A nanobody against a pyridoxamine 5'-phosphate oxidase N-terminal domain-containing protein

The target was a protein containing a pyridoxamine 5'-phosphate oxidase N-terminal domain. Its binding site combined helices, short stretches of strand and several loops, with both polar and hydrophobic side chains. The binder was a nanobody, numbered here sequentially along its chain rather than by an antibody scheme. All structures and binding effects described here were computed, not measured.

Target sequence: MMTMKMNVEIQDMINENIVHLATTSNDGKPNVVPVGGIRAMSESELLIVDVLFDKTKRNLLENPNVAIAVEVLGKGAPRGYQLKGRATIFTSGEIFEEAEKMVERMAEEMRKRGSGHHPSLTVKSAVHIDVEEIYSTVRQKKEN

Starting nanobody: EVQLVESGGGLVQAGGSLRLSCVASGITSGLGNMAWYRQPPGNERDWVATIMGGDTDYADSVKGRFTVSRDNAKNTLYLQMNSLEPEDTATYYCWDYNRDIWGQGTLVTVSS

This is the structural model for those sequences.
């Protein structure tokens, strides 16, 4: 079922798990990377921290179309979603500052848990995604 | 709910190697943003390594000797520890940043 809004389950999945980000060049060459620095900012917005993007960033500079896959596997019924949308890259301003706060918050939480945390991670850009379509990627079991 | 269990600790001579495992149970998408910490006997807990998405980072004292990796099919985080030194003696813990949960720890003793 297609929808334009993330319910609480999807938001929690995004906030608690690694996701995969798909991007493409204008001539249709895809790239997929794992992303850990992501948060759902509202029912229709995602924010991704760019620390080490390379090909992904080059794709996003020419083509804003993205897809995100998030899934939970293990005990119980598997759950999975594909979210499609449009990305905008920010290197300054409020959205970029939110990405910097995400990394700063993570570093603070790591320092609370032990001494000696000196992260080398620097935010290069913030990738803001307007979510346009959401699909379940897992078939529901049929009742007989 | 997700639970973490470390294993692979033990006694090893200086210069040796060990691989620690941290297995996640419950519903997960192959582990979130994860870190390894260690607590030497009688001392405070120290950060060892972080894996965030595809990115890794290490404490200066372990760079070049330790490698963090994961196997998402097994929901397992690894810490490969090479060229072990007596100063690496500690209880090693894995920590899931996104869920704020800890394993119970596995003891590594490095003798000279």

In the starting model, the binder's CDR1 lay near target G36 and E71, CDR2 near L52, M106 and L121, and CDR3 against the target's N15–N17 and its helix from M106 to R113. The binder's framework met the target's R113–H117 stretch. Each round mutated the best design so far and was judged against it.

The first round tested W95→F/N98→L in CDR3. W95 had rested on target E109, M110 and R113, while N98 touched E16 and hydrogen-bonded to the backbone of N15. Predicted binding deteriorated sharply, and the starting design was kept. The variant had no reliable bound structure. A smaller ring may have covered the helix less well, and leucine's side chain cannot hydrogen-bond, but the two effects could not be separated.

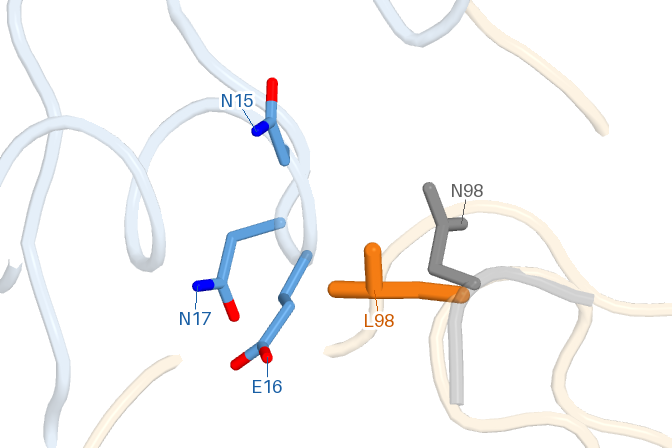
N98→L laid onto the earlier pose near target N15, E16 and N17, with the old side chain gray, the new one orange and target residues blue. These views use one predicted model apiece and draw its polar contacts as dashes; only those that persist from model to model count as bonds in the text.

Round two introduced G32→D/G53→L. G32 in CDR1 had grazed target I18, and G53 in CDR2 had only skirted I18 and P34–G36. The pair gave improved predicted affinity and was carried forward. The binder shifted, with D32 lying against target I18 and L53 against G36, V49, V51, M106 and L121. Binder N33 and D55 gave up packing on target G36 and L52, while M52 and D55 gained M110 and L121, respectively. Leucine plausibly filled a hydrophobic hollow that glycine had left empty, although D32 may have contributed.

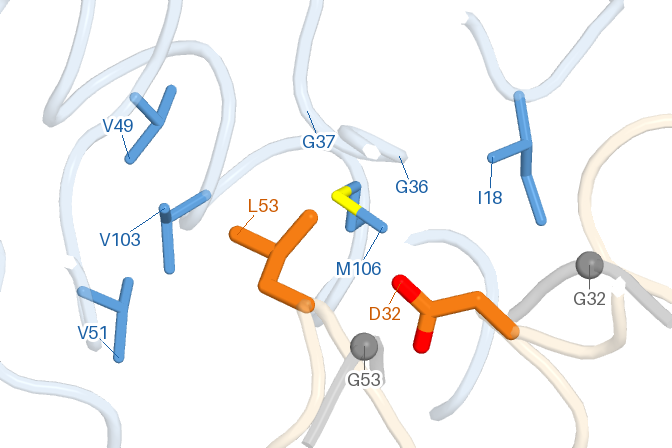
G32→D/G53→L near target I18, G36, V49, V51 and M106, with the earlier binder laid onto the variant's pose.

Round three made M52→A in CDR2, where methionine had nestled among target M106, M110, P119 and L121. The mutant was expected to bind far less avidly and was set aside. No dependable pose emerged. As the only change, it suggested that a methyl group was too short to reach this hydrophobic cluster.

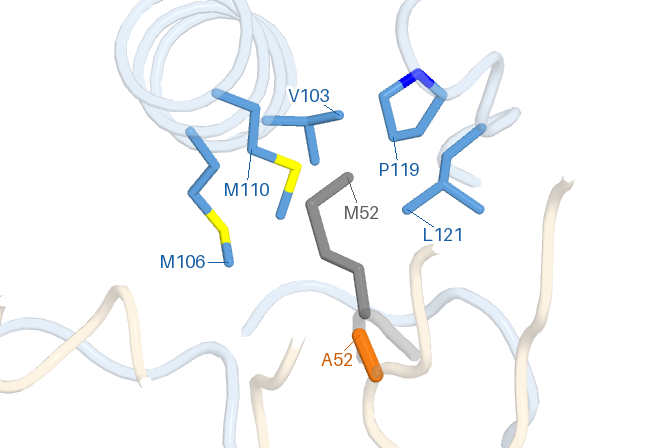
M52→A laid onto the earlier pose, among target M106, M110, P119 and L121.

In round four, L53→T/R99→K replaced the leucine in the hollow around target V51 and a CDR3 arginine that had brushed target E16 and N17. The binder ended up binding much worse in the prediction, and both mutations were dropped. T53 only grazed target G37, V51, M106 and L121, and K99 scarcely reached N17, though binder D55 picked up V51. The shorter, more polar threonine was the likelier cause, since lysine preserved the charge of a residue then making little contact.

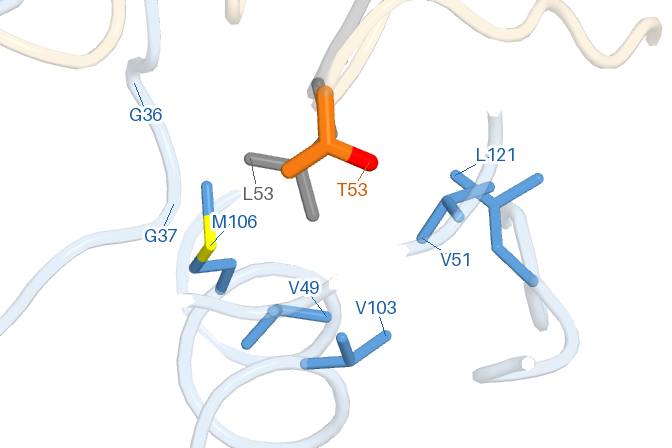
L53→T beside target G36, V49, V51, M106 and L121.

Round five took the same two residues, one in the hollow and one beside target E16, and made L53→Y/R99→D. Predicted affinity fell steeply, and the variant was discarded. Its placement on the target was uncertain. Tyrosine may have been too bulky, and aspartate may have been repelled by target E16.

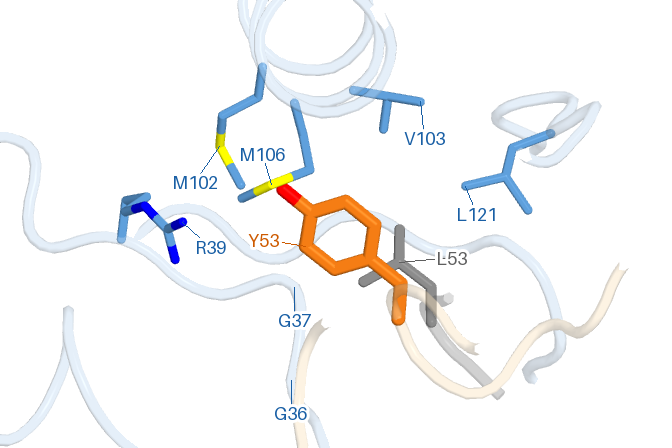
L53→Y near target G36, G37, V103, M106 and L121.

Round six tested D32→A/L53→G, removing the aspartate on target I18 and the leucine in the hollow. The complex was predicted to form less readily, so the design stayed unchanged. A32 still lay on target I18, but G53 made no lasting contact. Binder N33 regained packing on target G36, and D55 traded L121 for V51. With the I18 contact preserved, the emptied hollow was the more likely explanation.

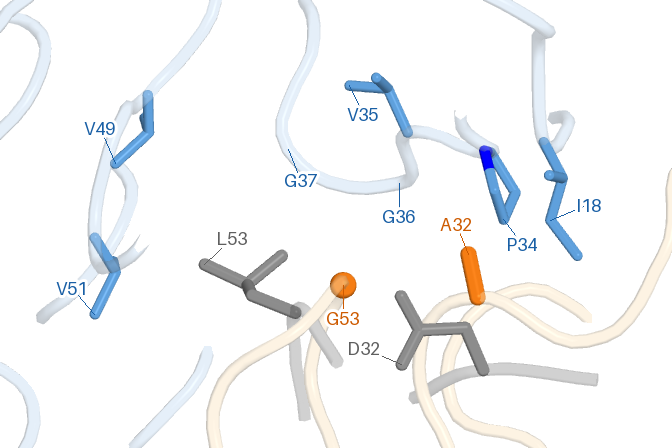
D32→A/L53→G with target I18, P34–G37, V49 and V51.

Round seven brought S29→R in CDR1 together with D55→Y in CDR2, whose original residues had leaned on target I18 and L121, respectively. Predicted binding held about steady, and neither was adopted. R29 formed a salt bridge with target E71 and touched L73, Y55 stayed on L121, and binder D32 reached target G36. However, binder T28 lost target L73 and L53 lost G36. Gains and losses may have cancelled, and an exposed salt bridge often adds little because water already satisfies both charges.

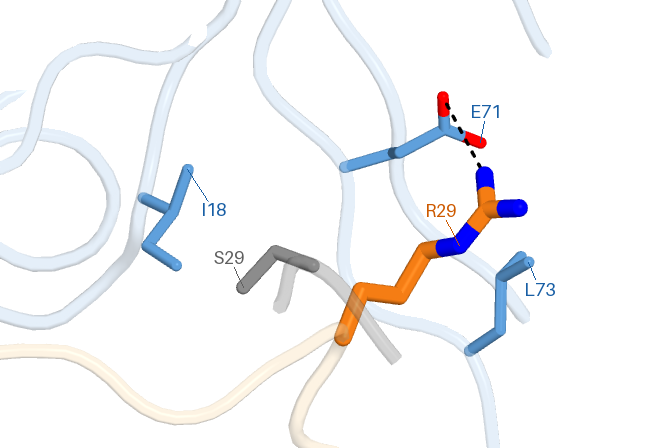
S29→R with target I18, E71 and L73.

Round eight introduced T28→D/M52→W. T28 in CDR1 had rested on target L73, and M52 within the cluster of M106, M110, P119 and L121. Predicted affinity was severely compromised, and the pair was rejected. The binder could not be placed with confidence. A rigid indole may not have fitted where flexible methionine did, though a charge beside target L73 could also have been costly.

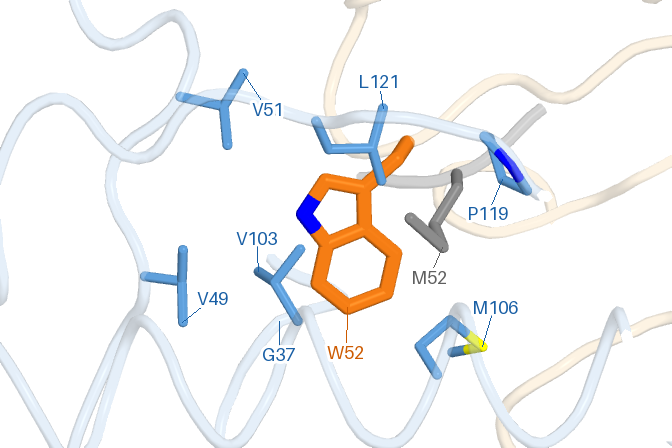
M52→W among target V51, V103, M106, P119 and L121.

Round nine made D57→F in CDR2, where aspartate had touched target P119. The mutant was expected to bind more avidly and became the best design so far. F57 spread across target H118, P119 and L121, while binder M52 gained H118 and D55 lost L121. This lone mutation suggested that the loop's rings and leucine preferred a hydrophobic cover to a carboxylate, which is costly to strip of water.

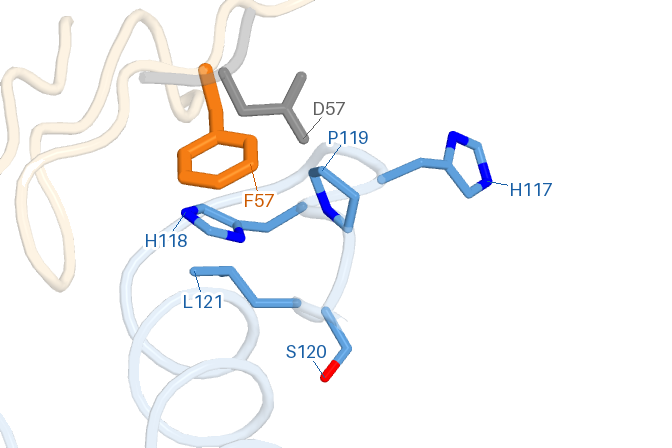
D57→F beside the target loop from H117 to L121.

Round ten tested S29→M/R99→T. In the updated model, S29 touched target I18 and hydrogen-bonded to its backbone, while R99 bonded to N17 and the backbone of E16. The binder ended up with weaker predicted binding, and the pair was dropped. Neither new residue held a contact, and binder M52 lost target H118. The lost hydrogen bonds offered a likely reason, though replacing serine had been tolerated when arginine found another partner.

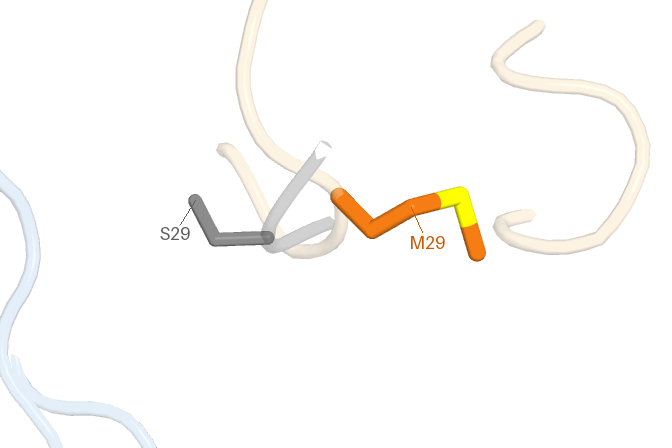
S29→M, with the earlier binder laid onto the variant's pose and no target residue near enough to draw.

Round eleven combined L53→Y/Y97→S. L53 had contacted target G36, V51, M106 and L121, and Y97 in CDR3 had covered M106 and E109. Predicted affinity fell heavily, and the variant was not kept. Y53 lay against target G36, G37 and V103 instead, and S97 retained only M106. Binder S29 also lost its packing on target I18, and R45 its backbone bond to R113. Tyrosine apparently sat differently from leucine, while serine left the helix less covered.

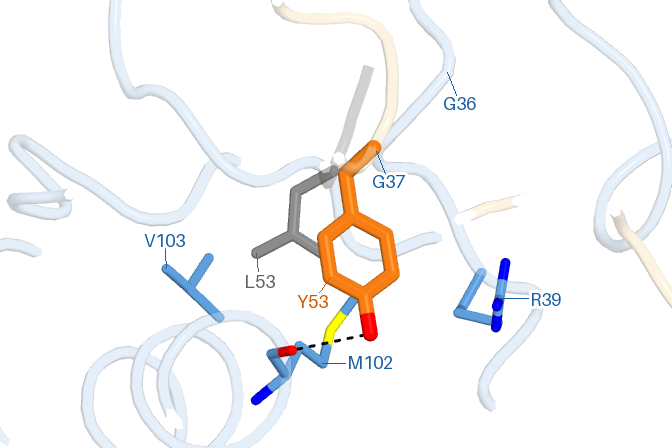
L53→Y near target G36, G37 and V103, with the earlier binder laid onto the variant's pose.

Round twelve made G26→M/R99→N. G26 in CDR1 had just reached target L73, while R99 hydrogen-bonded to E16 and N17. The complex was predicted to form less readily, and the mutations were abandoned. M26 merely brushed target G74, N99 held no contact, and binder T28 and M52 lost target L73 and H118, respectively. Asparagine, like threonine, was probably too short to replace arginine.

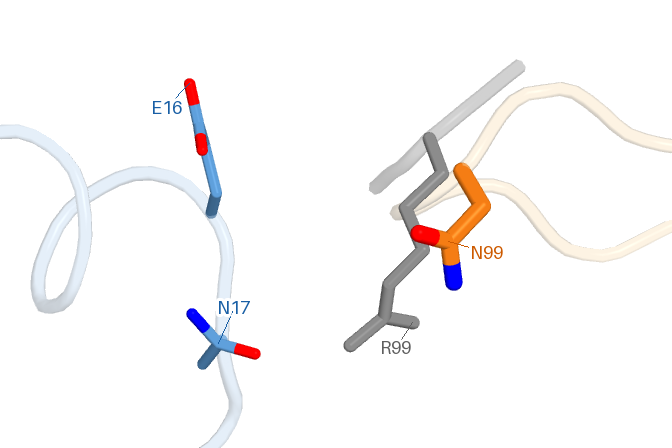
R99→N beside target E16 and N17.

Round thirteen tested G30→P/L53→D, changing a CDR1 glycine that had grazed target I18 and the leucine in the hollow. Predicted binding deteriorated greatly, and the earlier design stood. No trustworthy pose was found. Burying a charge among hydrophobic residues would be costly, and proline may also have distorted CDR1.

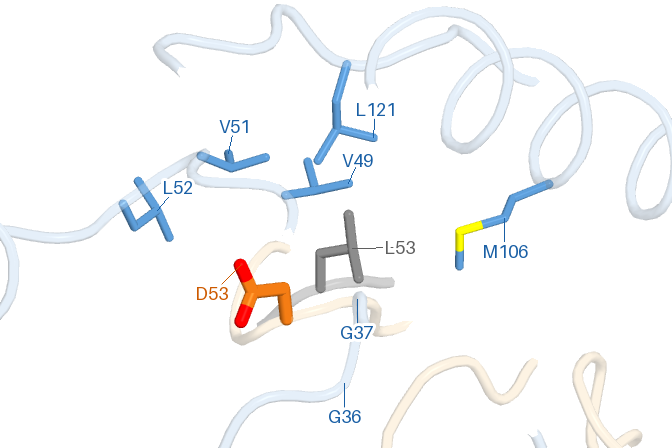
L53→D laid onto the earlier pose, near target G36, V49, V51, M106 and L121.

Round fourteen introduced D100→Q in CDR3, where aspartate had formed a salt bridge with target R113. Predicted affinity was badly compromised, so aspartate stayed. The binder adopted a different pose, with Q100 only glancing off target F90. The charge pair probably helped fix the orientation. Unlike the bridge in round seven, it involved a target arginine also flanked by binder Y37, W95 and W102.

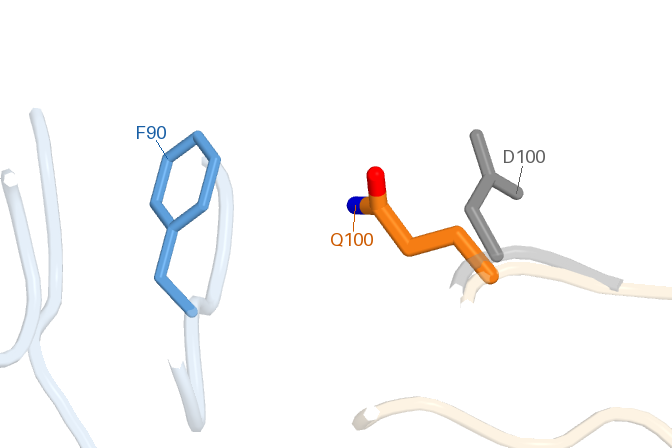
D100→Q near target F90, with the earlier binder laid onto the variant's pose.

Round fifteen made L31→W/N33→F in CDR1. L31 had brushed target I18, while N33 touched M106 and hydrogen-bonded to the backbone of G36. The mutant was expected to bind much less avidly and was discarded. W31 remained marginal, and F33 lay on target M106 and M110 without the hydrogen bond. Binder S29 lost target I18, and L53 lost M106. The added bulk seemed to displace neighbours while removing a polar anchor.

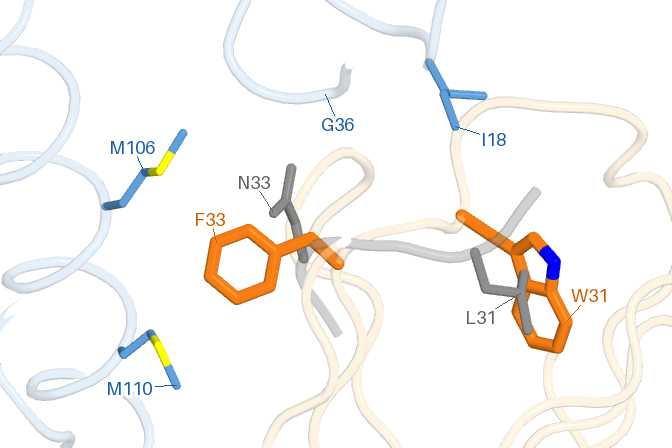
L31→W/N33→F with target I18, G36, M106 and M110.

Round sixteen tested G54→F/D55→I in CDR2, where neither residue had maintained contact with the target. The binder ended up with better predicted binding, and both mutations were carried forward. F54 settled on target I18, P34 and V35, and I55 on L52 and L121. Binder S29 gained packing and a hydrogen bond with target N17, and N98 bonded to the backbone of E16. Covering more hydrophobic surface probably helped, though each mutation's share was unknown.

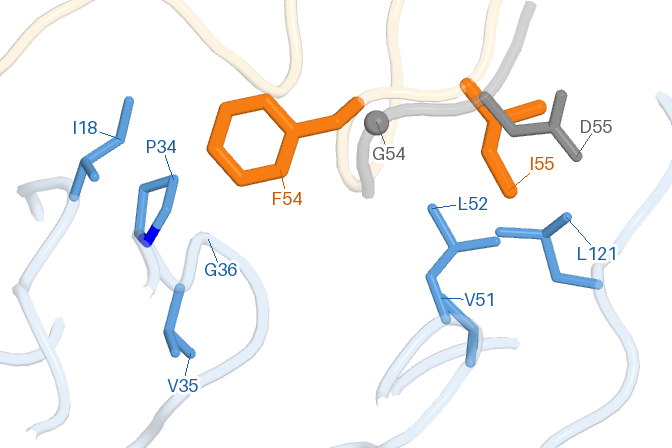
G54→F/D55→I with target I18, P34, V35, L52 and L121.

Round seventeen made F57→L, replacing the ring on target H118, P119 and L121. Predicted affinity held about level, and phenylalanine was retained. L57 kept target P119 and L121 but not H118, while binder N98 lost its bond to target E16 and R99 its packing there. Hydrophobic bulk thus appeared to matter more than aromaticity at this position.

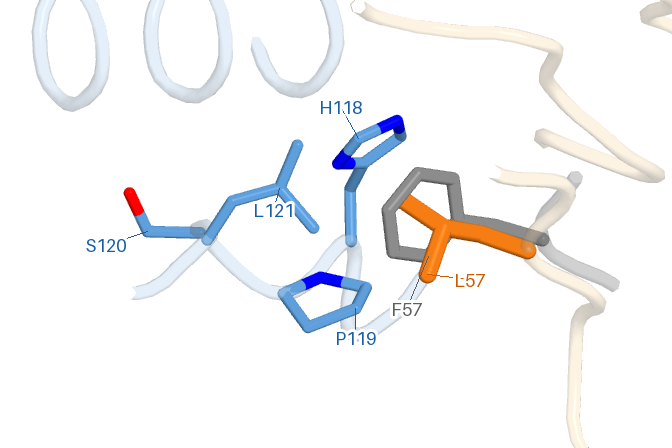
F57→L beside target H118–L121.

Round eighteen combined N33→G/F54→H. N33 had bonded to the backbone of target G36 and touched M106, while F54 covered I18, P34 and V35. The complex was predicted to form far less readily, and the pair was rejected. G33 only grazed target M110, and H54 kept just P34. Binder M52 lost target H118, and L53 lost G36 and V51. The missing hydrogen bond, the more polar ring or both may have loosened the fit.

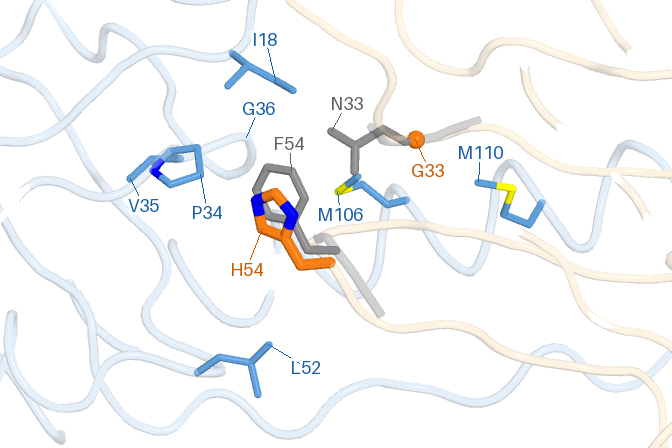
N33→G/F54→H with target I18, P34–G36, M106 and M110.

The best design overall came from round sixteen and carried G32→D/G53→L/G54→F/D55→I/D57→F. It was predicted to bind far better than the start, with a confidently modelled interface.

Final nanobody: EVQLVESGGGLVQAGGSLRLSCVASGITSGLDNMAWYRQPPGNERDWVATIMLFITFYADSVKGRFTVSRDNAKNTLYLQMNSLEPEDTATYYCWDYNRDIWGQGTLVTVSS

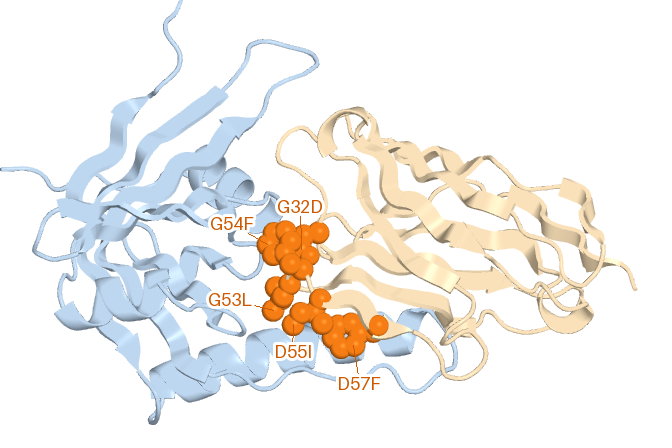
The whole final complex, with the target pale blue, the binder pale orange and side chains that differ from the start as orange spheres.

Against this target, the predictions favored a hydrophobic CDR2 with polar anchors around it. They favored methionine at binder position 52 on target M106 and L121, leucine at 53 in the hollow by target V51, and phenylalanine or leucine at 57 on target P119 and L121. Binder F54 and I55 together extended this cover to target I18, P34, V35 and L52. The clearest polar requirement was binder D100 opposite target R113.

Evidence from paired mutations also favored keeping binder N33 for the backbone of target G36, the long R99 for target E16 and N17, and aromatic W95 and Y97 on the target helix. The framework's hydrogen bonds to target M110, R113 and S115 were present at both start and finish but were not tested directly. The predictions argued against trimming position 52 to alanine or neutralizing position 100 and, less directly, against large aromatics at binder positions 33, 52 and 53, or a tiny, polar or charged residue in the hollow.